# Shaping a nanobody against UPF0102 protein BGO39_27430

A glutamate sits on a helix of UPF0102 protein BGO39_27430, from unclassified Chloroflexota, placing a negative charge beside several hydrophobic side chains. Our nanobody faces this helix and the neighbouring loops and strand. All structures and binding effects here are computed predictions, not laboratory measurements.

Target: MERRARKTLGNLGERLAAGKLTEMGYRIISTNWRCEIGELDIVAWHGDCLTFVEVRTRRGGRAGTPEESITPVKRQRLQNLVEAYLISHTELQDGKGQPPPCRVDLAAVEFEPGGKLVRLDLIENIIN

Starting nanobody: QVQLVESGGGLVRPGGSLRLSCAASGSTFIPKSMGWYRQAPGKQRELVARIMLNGSTDYADSVKGRFTISRDNAKNAVYLQMNSLKPEDTAVYYCNAIYIGDPLFLYWGQGTQVTVSS

In silico complex, binder last:
């Protein structure tokens, strides 16, 4: 019951994040891209920068900021996933065979216990 | 403007050794990560070995115990010592470097051919 409700809320959080990104002028090109080492939640262009958006969904007043949850281990995993994506998408390379510049952003989504949305923020460049 | 130049490829018999070198130029920053990938005909480019600025390393299972990666931060160079080479190691080997910032930049070299043939 709890695990199913959390998965449903996570799916909603991802859809809400995608909507906000579209409003902000991002051009989403993939959602839930998977490879053998994990999953990228949202891949989008923001201008000429290929942006990977990690979506973090919470319910209730849990402690800590989304930035504080991005540990060195998590940063390395996200970097590895970006590399995997770029290797799989050679059509994105320029005329010299180089991939576009990249950025990893965080979408912080928070719901009340009853399911009402209370936070939807984008935090840029979380693996710098 | 960063350029990566590989060298050290060639033809070698099974059981032989080669040492690949790659130097990065065009930036005063030290890359967070340098590494080697390889691509055999008809296959996707795959990680062979990676070395981080802090010295930690990551190797593909297929090369563990046979290949050793190292880096020289003063030269912005990375090296791959390849021992006990097998025909399956035949590929174009690509150097890469990752510069962390806003934005993040990943660069590839042009590749060097390694051929292991009896």
């Amino acid at each position: 019951m709890e695990r199913r409700a959390r998965k449903t809320l996570g799916n909603l959080g991802e859809r809400l994040a995608a909507g906000k990104l579209t409003e902000m002028g991002y051009r989403i090109i993939s959602t839930n891209w998977r490879c053998e080492i994990g999953e990228l939640d949202i891949v989008a262009w923001h201008g000429d920068c290929l942006t990977f958006v990690e979506v973090r969904t919470r319910r209730g007043g849990r402690a800590g900021t989304p930035e504080e949850s991005i540990t060195p281990v998590k940063r390395q995993r996200l970097q590895n996933l970006v590399e995997a994506y770029l290797i799989s998408h050679t059509e994105l390379q320029d005329g010299k065979g180089q991939p576009p510049p990249c950025r990893v952003d965080l979408a912080a989504v928070e719901f009340e216990p009853g399911g009402k949305l209370v936070r939807l923020d984008l935090i840029e460049n979380i693996i710098n | 403007q960063v350029q990566l130049v590989e060298s050290g490829g060639g033809l070698v018999r099974p059981g032989g050794s080669l040492r690949l070198s790659c130097a990065a130029s065009g930036s005063t920053f030290i890359p967070k990560s340098m590494g080697w990938y390889r691509q055999a005909p008809g296959k996707q480019r795959e990680l062979v070995a990676r070395i981080m600025l802090n010295g930690s390393t990551d190797y593909a299972d297929s090369v563990k115990g046979r290949f050793t990666i190292s880096r020289d931060n003063a030269k912005n160079a990375v090296y791959l010592q390849m021992n006990s080479l097998k025909p399956e190691d035949t590929a174009v080997y690509y150097c890469n470097a990752i510069y962390i910032g806003d934005p993040l930049f990943l660069y590839w070299g042009q590749g060097t051919q390694v051929t292991v043939s009896s």

Numbering is sequential along each chain. That glutamate, target Glu83, meets the binder's Tyr37 and Arg50, while the binder's CDR3 loop supplies most other contacts. Each trial is compared with the reference, the best design so far, initially the starting nanobody.

## Trial 1: I98R

Problem: Is I98R a gain, a loss or neutral for binding?

Solution: A large predicted loss. Ile98 in CDR3 rests against target Gln79 and Glu83. Arginine might seem a natural partner for the glutamate, but the variant has no reliable placement, perhaps because the longer side chain crowds the helix. Ile98 stays.

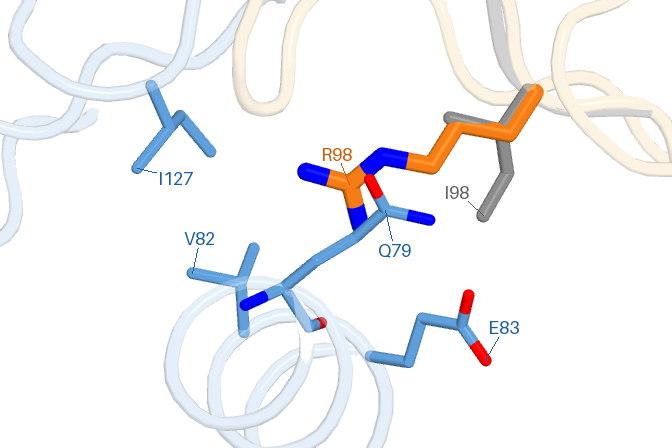
I98R laid onto the reference pose, with the old side chain gray, the new one orange, and target Gln79, Val82, Glu83 and Ile127 blue. Dashes in these pictures mark polar contacts in a single prediction; the discussion ignores those that don't recur across predictions.

## Trial 2: G101S

Problem: How would G101S alter the interaction with the target?

Solution: It is predicted to weaken it. Gly101 in CDR3 only grazes target Asn125 and Asn128, yet serine leaves the complex uncertain. The loop may need a backbone shape that glycine adopts most easily, and Gly101 is kept.

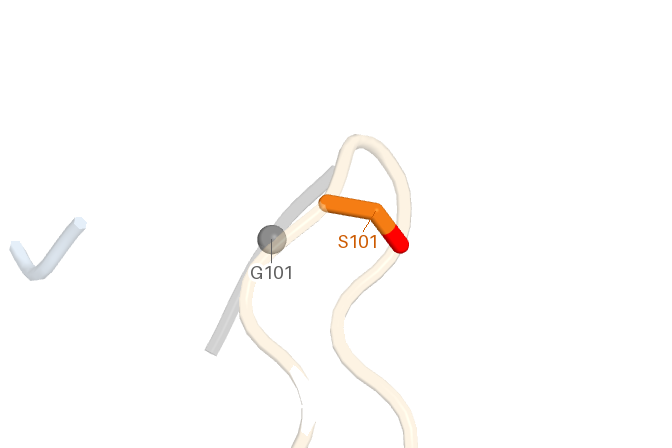
G101S, with no target residue near enough to be drawn.

## Trial 3: G101A

Problem: Suppose G101A were present. Would the nanobody be a poorer binder?

Solution: Yes, a much poorer one in the prediction. No dependable pose replaces the one beside target Asn125 and Asn128. Even a methyl group is costly, suggesting that serine's trouble is having a side chain at all. The reference stands.

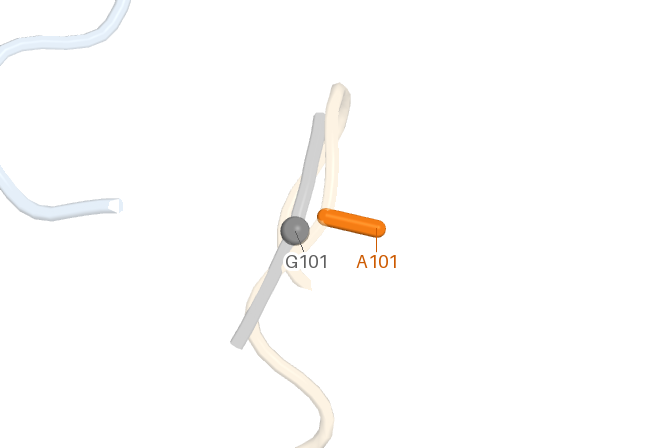
G101A, with no target residue within drawing range.

## Trial 4: D102S+L106T

Problem: Could D102S+L106T give the binder a tighter hold?

Solution: No, the modelled hold is far looser. In CDR3, Asp102 touches target Asn125, and Leu106 lies against target Glu83 and Pro99. The variant cannot be placed reliably. Losing leucine's nonpolar bulk may matter, but either change could be responsible, and neither is kept.

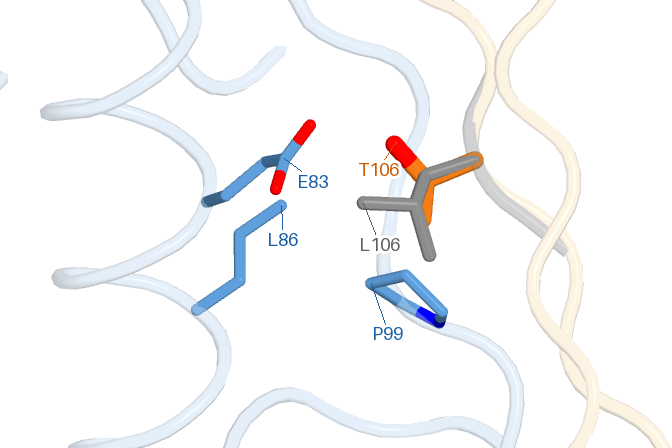
L106T laid onto the reference pose, near target Glu83, Leu86 and Pro99.

## Trial 5: I100Y

Problem: Does binding rise after I100Y?

Solution: No, predicted binding falls. At this CDR3 position, tyrosine meets target Asn128 as isoleucine does, and binder Asp102 even gains a salt bridge to target Arg103. The contacts do not explain the decline. Ile100 remains.

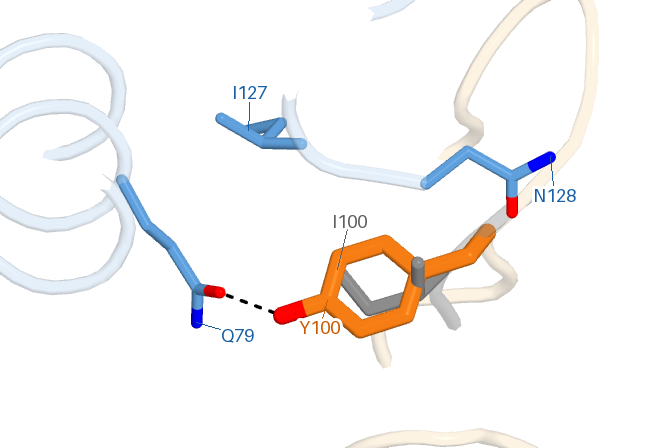
I100Y beside target Gln79, Ile127 and Asn128.

## Trial 6: L104N

Problem: Would you label L104N a gain, a loss or neutral?

Solution: A large computed loss. Leu104 in CDR3 leans on target Cys102, and their backbones share a hydrogen bond. Asparagine yields no trustworthy pose, possibly because its polar amide is costly to bury here. The reference is unchanged.

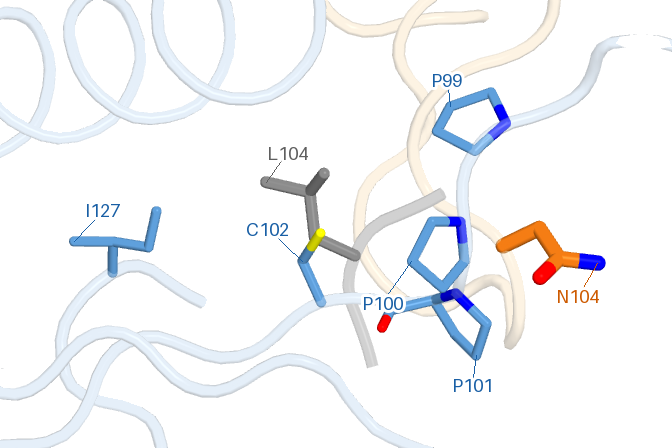
L104N laid onto the reference pose, near target Pro99, Pro100, Pro101, Cys102 and Ile127.

## Trial 7: L104M

Problem: What would L104M do to the interaction?

Solution: It is predicted to strengthen it greatly. Methionine preserves both the backbone hydrogen bond and the packing with target Cys102, so no new partner explains the gain. Its flexible, unbranched chain may fit better than leucine while supplying the nonpolar surface asparagine lacks. This variant becomes the reference.

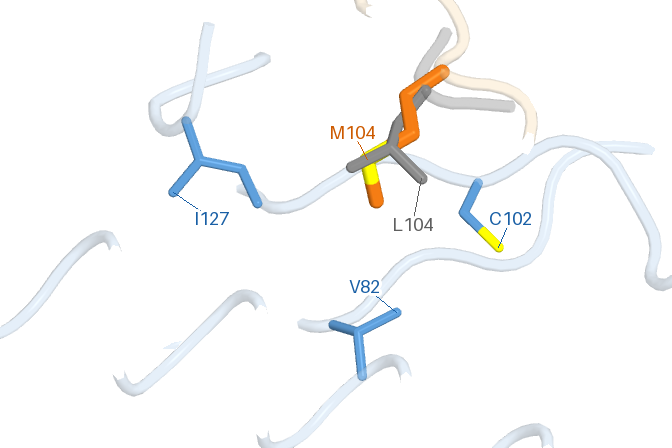
L104M among target Val82, Cys102 and Ile127.

## Trial 8: I98Q+P103M

Problem: With I98Q+P103M in place, would this be a poorer binder?

Solution: Yes, it is expected to be poorer. In CDR3, Gln98 trades packing against target Gln79 and Glu83 for a hydrogen bond to Glu83. Met103 keeps proline's contact with target Pro101 and adds target Cys49, while binder Asp102 no longer sits near the like charge of target Glu124. The lost packing may outweigh these apparent benefits, though the changes are not separated. Both are dropped.

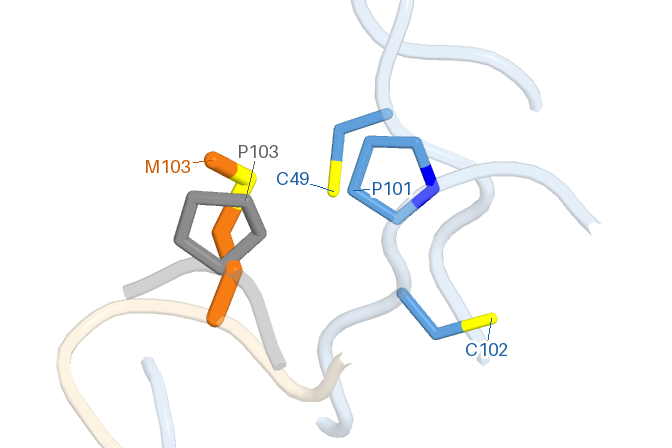
P103M beside target Cys49, Pro101 and Cys102.

## Trial 9: I98T+L106I

Problem: Might I98T+L106I tighten the binder's grip?

Solution: No, the predicted grip loosens. Binder Thr98 only skims target Gln79 and Glu83, and binder Ile106 only skims its surroundings, including target Pro99. The framework gains contacts, Tyr37 with target Glu83 and Arg45 with target Ile87, but these apparently cannot offset thinner CDR3 packing. Neither change carries forward.

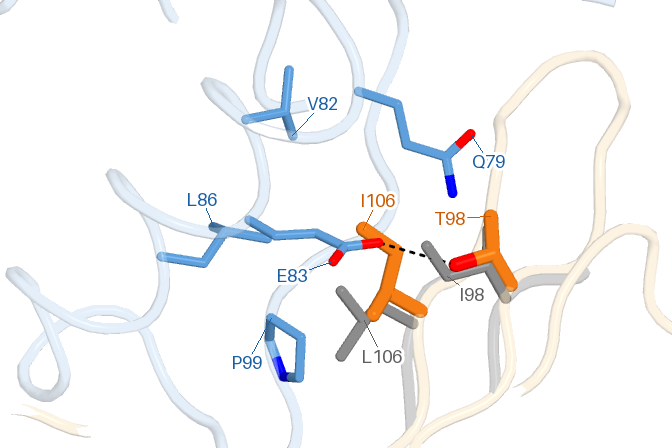
I98T+L106I facing target Gln79, Val82, Glu83, Leu86 and Pro99.

## Trial 10: G101P+F105S

Problem: Does binding increase with G101P+F105S?

Solution: No, computed binding drops sharply, and the pose becomes uncertain. In the reference, the backbone of binder Gly101 hydrogen-bonds to target Asn125, and binder Phe105 lies on target Pro101. Proline restricts the backbone and serine removes an aromatic surface, so either could do harm. Both are discarded.

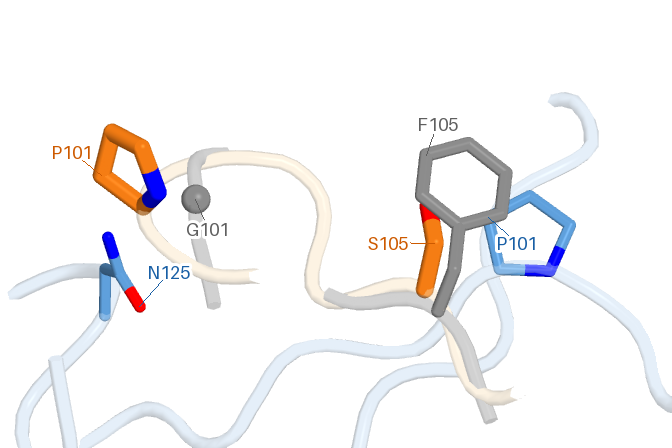
G101P+F105S near target Pro101 and Asn125.

## Trial 11: K32M+M52H

Problem: Gain, loss or neutral: which describes K32M+M52H?

Solution: A large predicted loss. Lys32 in CDR1 has no lasting target contact, and Met52 in CDR2 merely brushes target Gln76. Such sparse contacts do not explain why the variant lacks a convincing pose. We keep the reference.

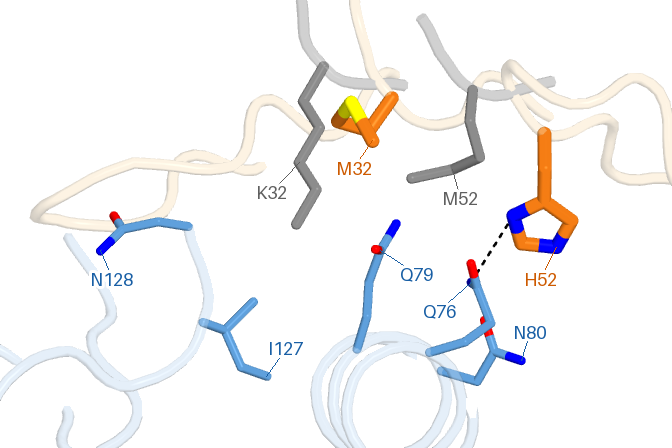
K32M+M52H with target Gln76, Gln79, Asn80, Ile127 and Asn128.

## Trial 12: P103A

Problem: How would P103A affect the interaction?

Solution: The modelled interaction strengthens. Binder Pro103 presses against target Pro101, whereas alanine makes only glancing contact with target Pro101, Cys102 and Asn125. However, binder Met104 now reaches target Gln79, and binder Asp102 escapes the like charge of target Glu124. Removing the proline ring may let the loop settle more favorably. P103A joins L104M in the reference.

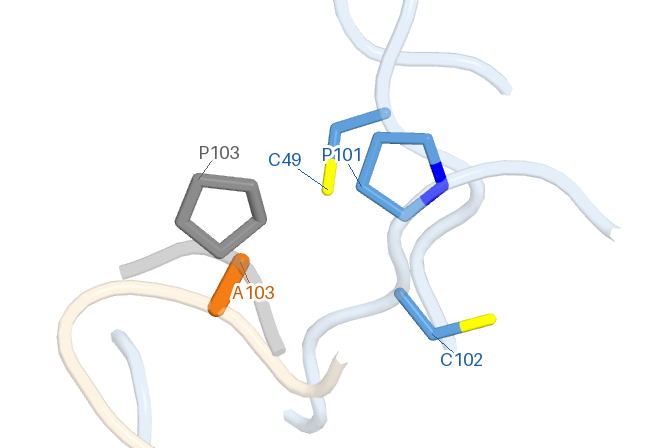
P103A beside target Cys49, Pro101 and Cys102.

## Trial 13: I98N+G101L

Problem: Suppose the nanobody carried I98N+G101L. Would it bind more poorly?

Solution: Yes, far more poorly by prediction, with no reliable pose. The changes put at risk both binder Ile98's packing against target Glu83 and binder Gly101's backbone hydrogen bond to target Asn125. The result agrees with earlier trials at both positions, but cannot divide the blame. Neither change is kept.

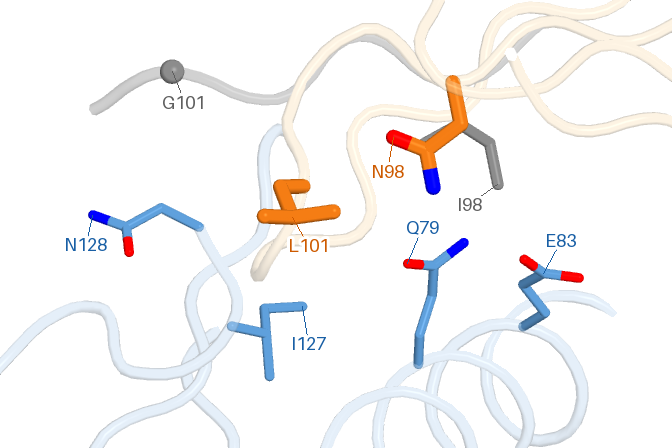
I98N+G101L laid onto the reference pose, near target Gln79, Glu83, Ile127 and Asn128.

## Trial 14: K32N+F105Y

Problem: Could K32N+F105Y give a firmer hold on the target?

Solution: Yes, the predicted hold is firmer. Binder Tyr105 rests on target Pro101 as phenylalanine does, preserving a commonly favorable pairing of aromatic and proline rings. Neither lysine nor asparagine at binder position 32 engages the target consistently. The contacts do not reveal which change helps, and both enter the reference.

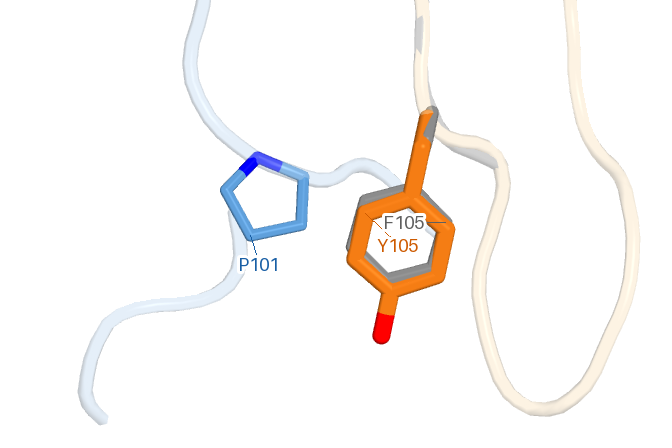
F105Y beside target Pro101.

## Trial 15: S33T

Problem: Does binding rise after S33T?

Solution: No, predicted binding stays about flat. Neither serine nor threonine at this CDR1 position keeps contact with the target. Elsewhere, binder Gln44 gains a hydrogen bond to target Ser88, and binder Ile100 and Leu106 gain packing against target Ile127 and Glu83, respectively. These bring no clear benefit, so Ser33 stays.

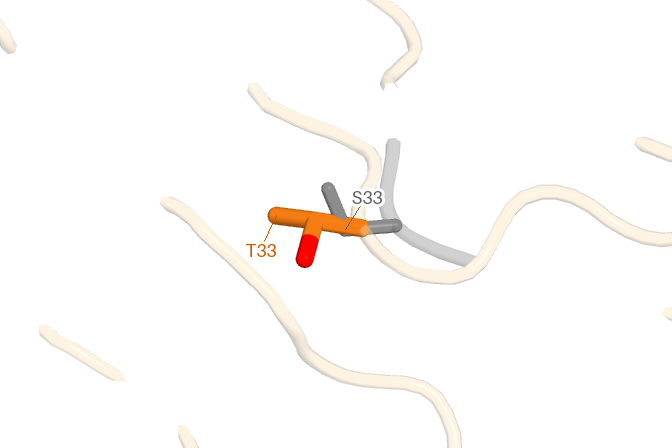
S33T, with no target residue close enough to appear.

## The final design

The best design carries K32N+P103A+L104M+F105Y. It is predicted to bind far better than the starting nanobody, with a confidently modelled interface.

Final nanobody: QVQLVESGGGLVRPGGSLRLSCAASGSTFIPNSMGWYRQAPGKQRELVARIMLNGSTDYADSVKGRFTISRDNAKNAVYLQMNSLKPEDTAVYYCNAIYIGDAMYLYWGQGTQVTVSS

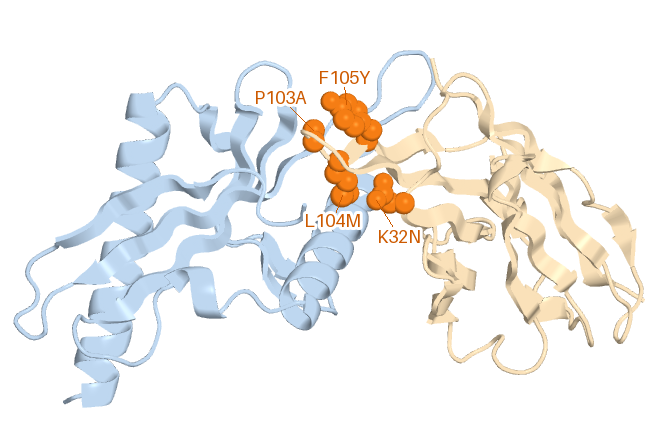
The final complex, with the target pale blue, the binder pale orange and the side chains that differ from the start as orange spheres.

## What does this target want from a binder?

The predictions favor polar anchors surrounded by nonpolar packing. Binder Tyr37 hydrogen-bonds to target Glu83, while binder Arg50 forms a salt bridge with it and a hydrogen bond to target Asn80. Binder Tyr37 and Trp108 also cover target Ile87. These anchors are never varied, so their importance is inferred from contacts.

In CDR3, the clearest preference is for flexible, hydrophobic methionine at 104, lying against target Gln79, Val82 and Cys102. The predictions also favor isoleucine at 98 and 100, glycine at 101, and alanine over proline at 103. An aromatic ring at 105 and leucine at 106 appear suitable, though that evidence comes only from paired changes.

They argue against charged or polar replacements at binder position 98, tyrosine at 100, any of the tested side chains at 101, and asparagine at 104. An extra hydrogen bond or salt bridge alone does not guarantee better predicted binding.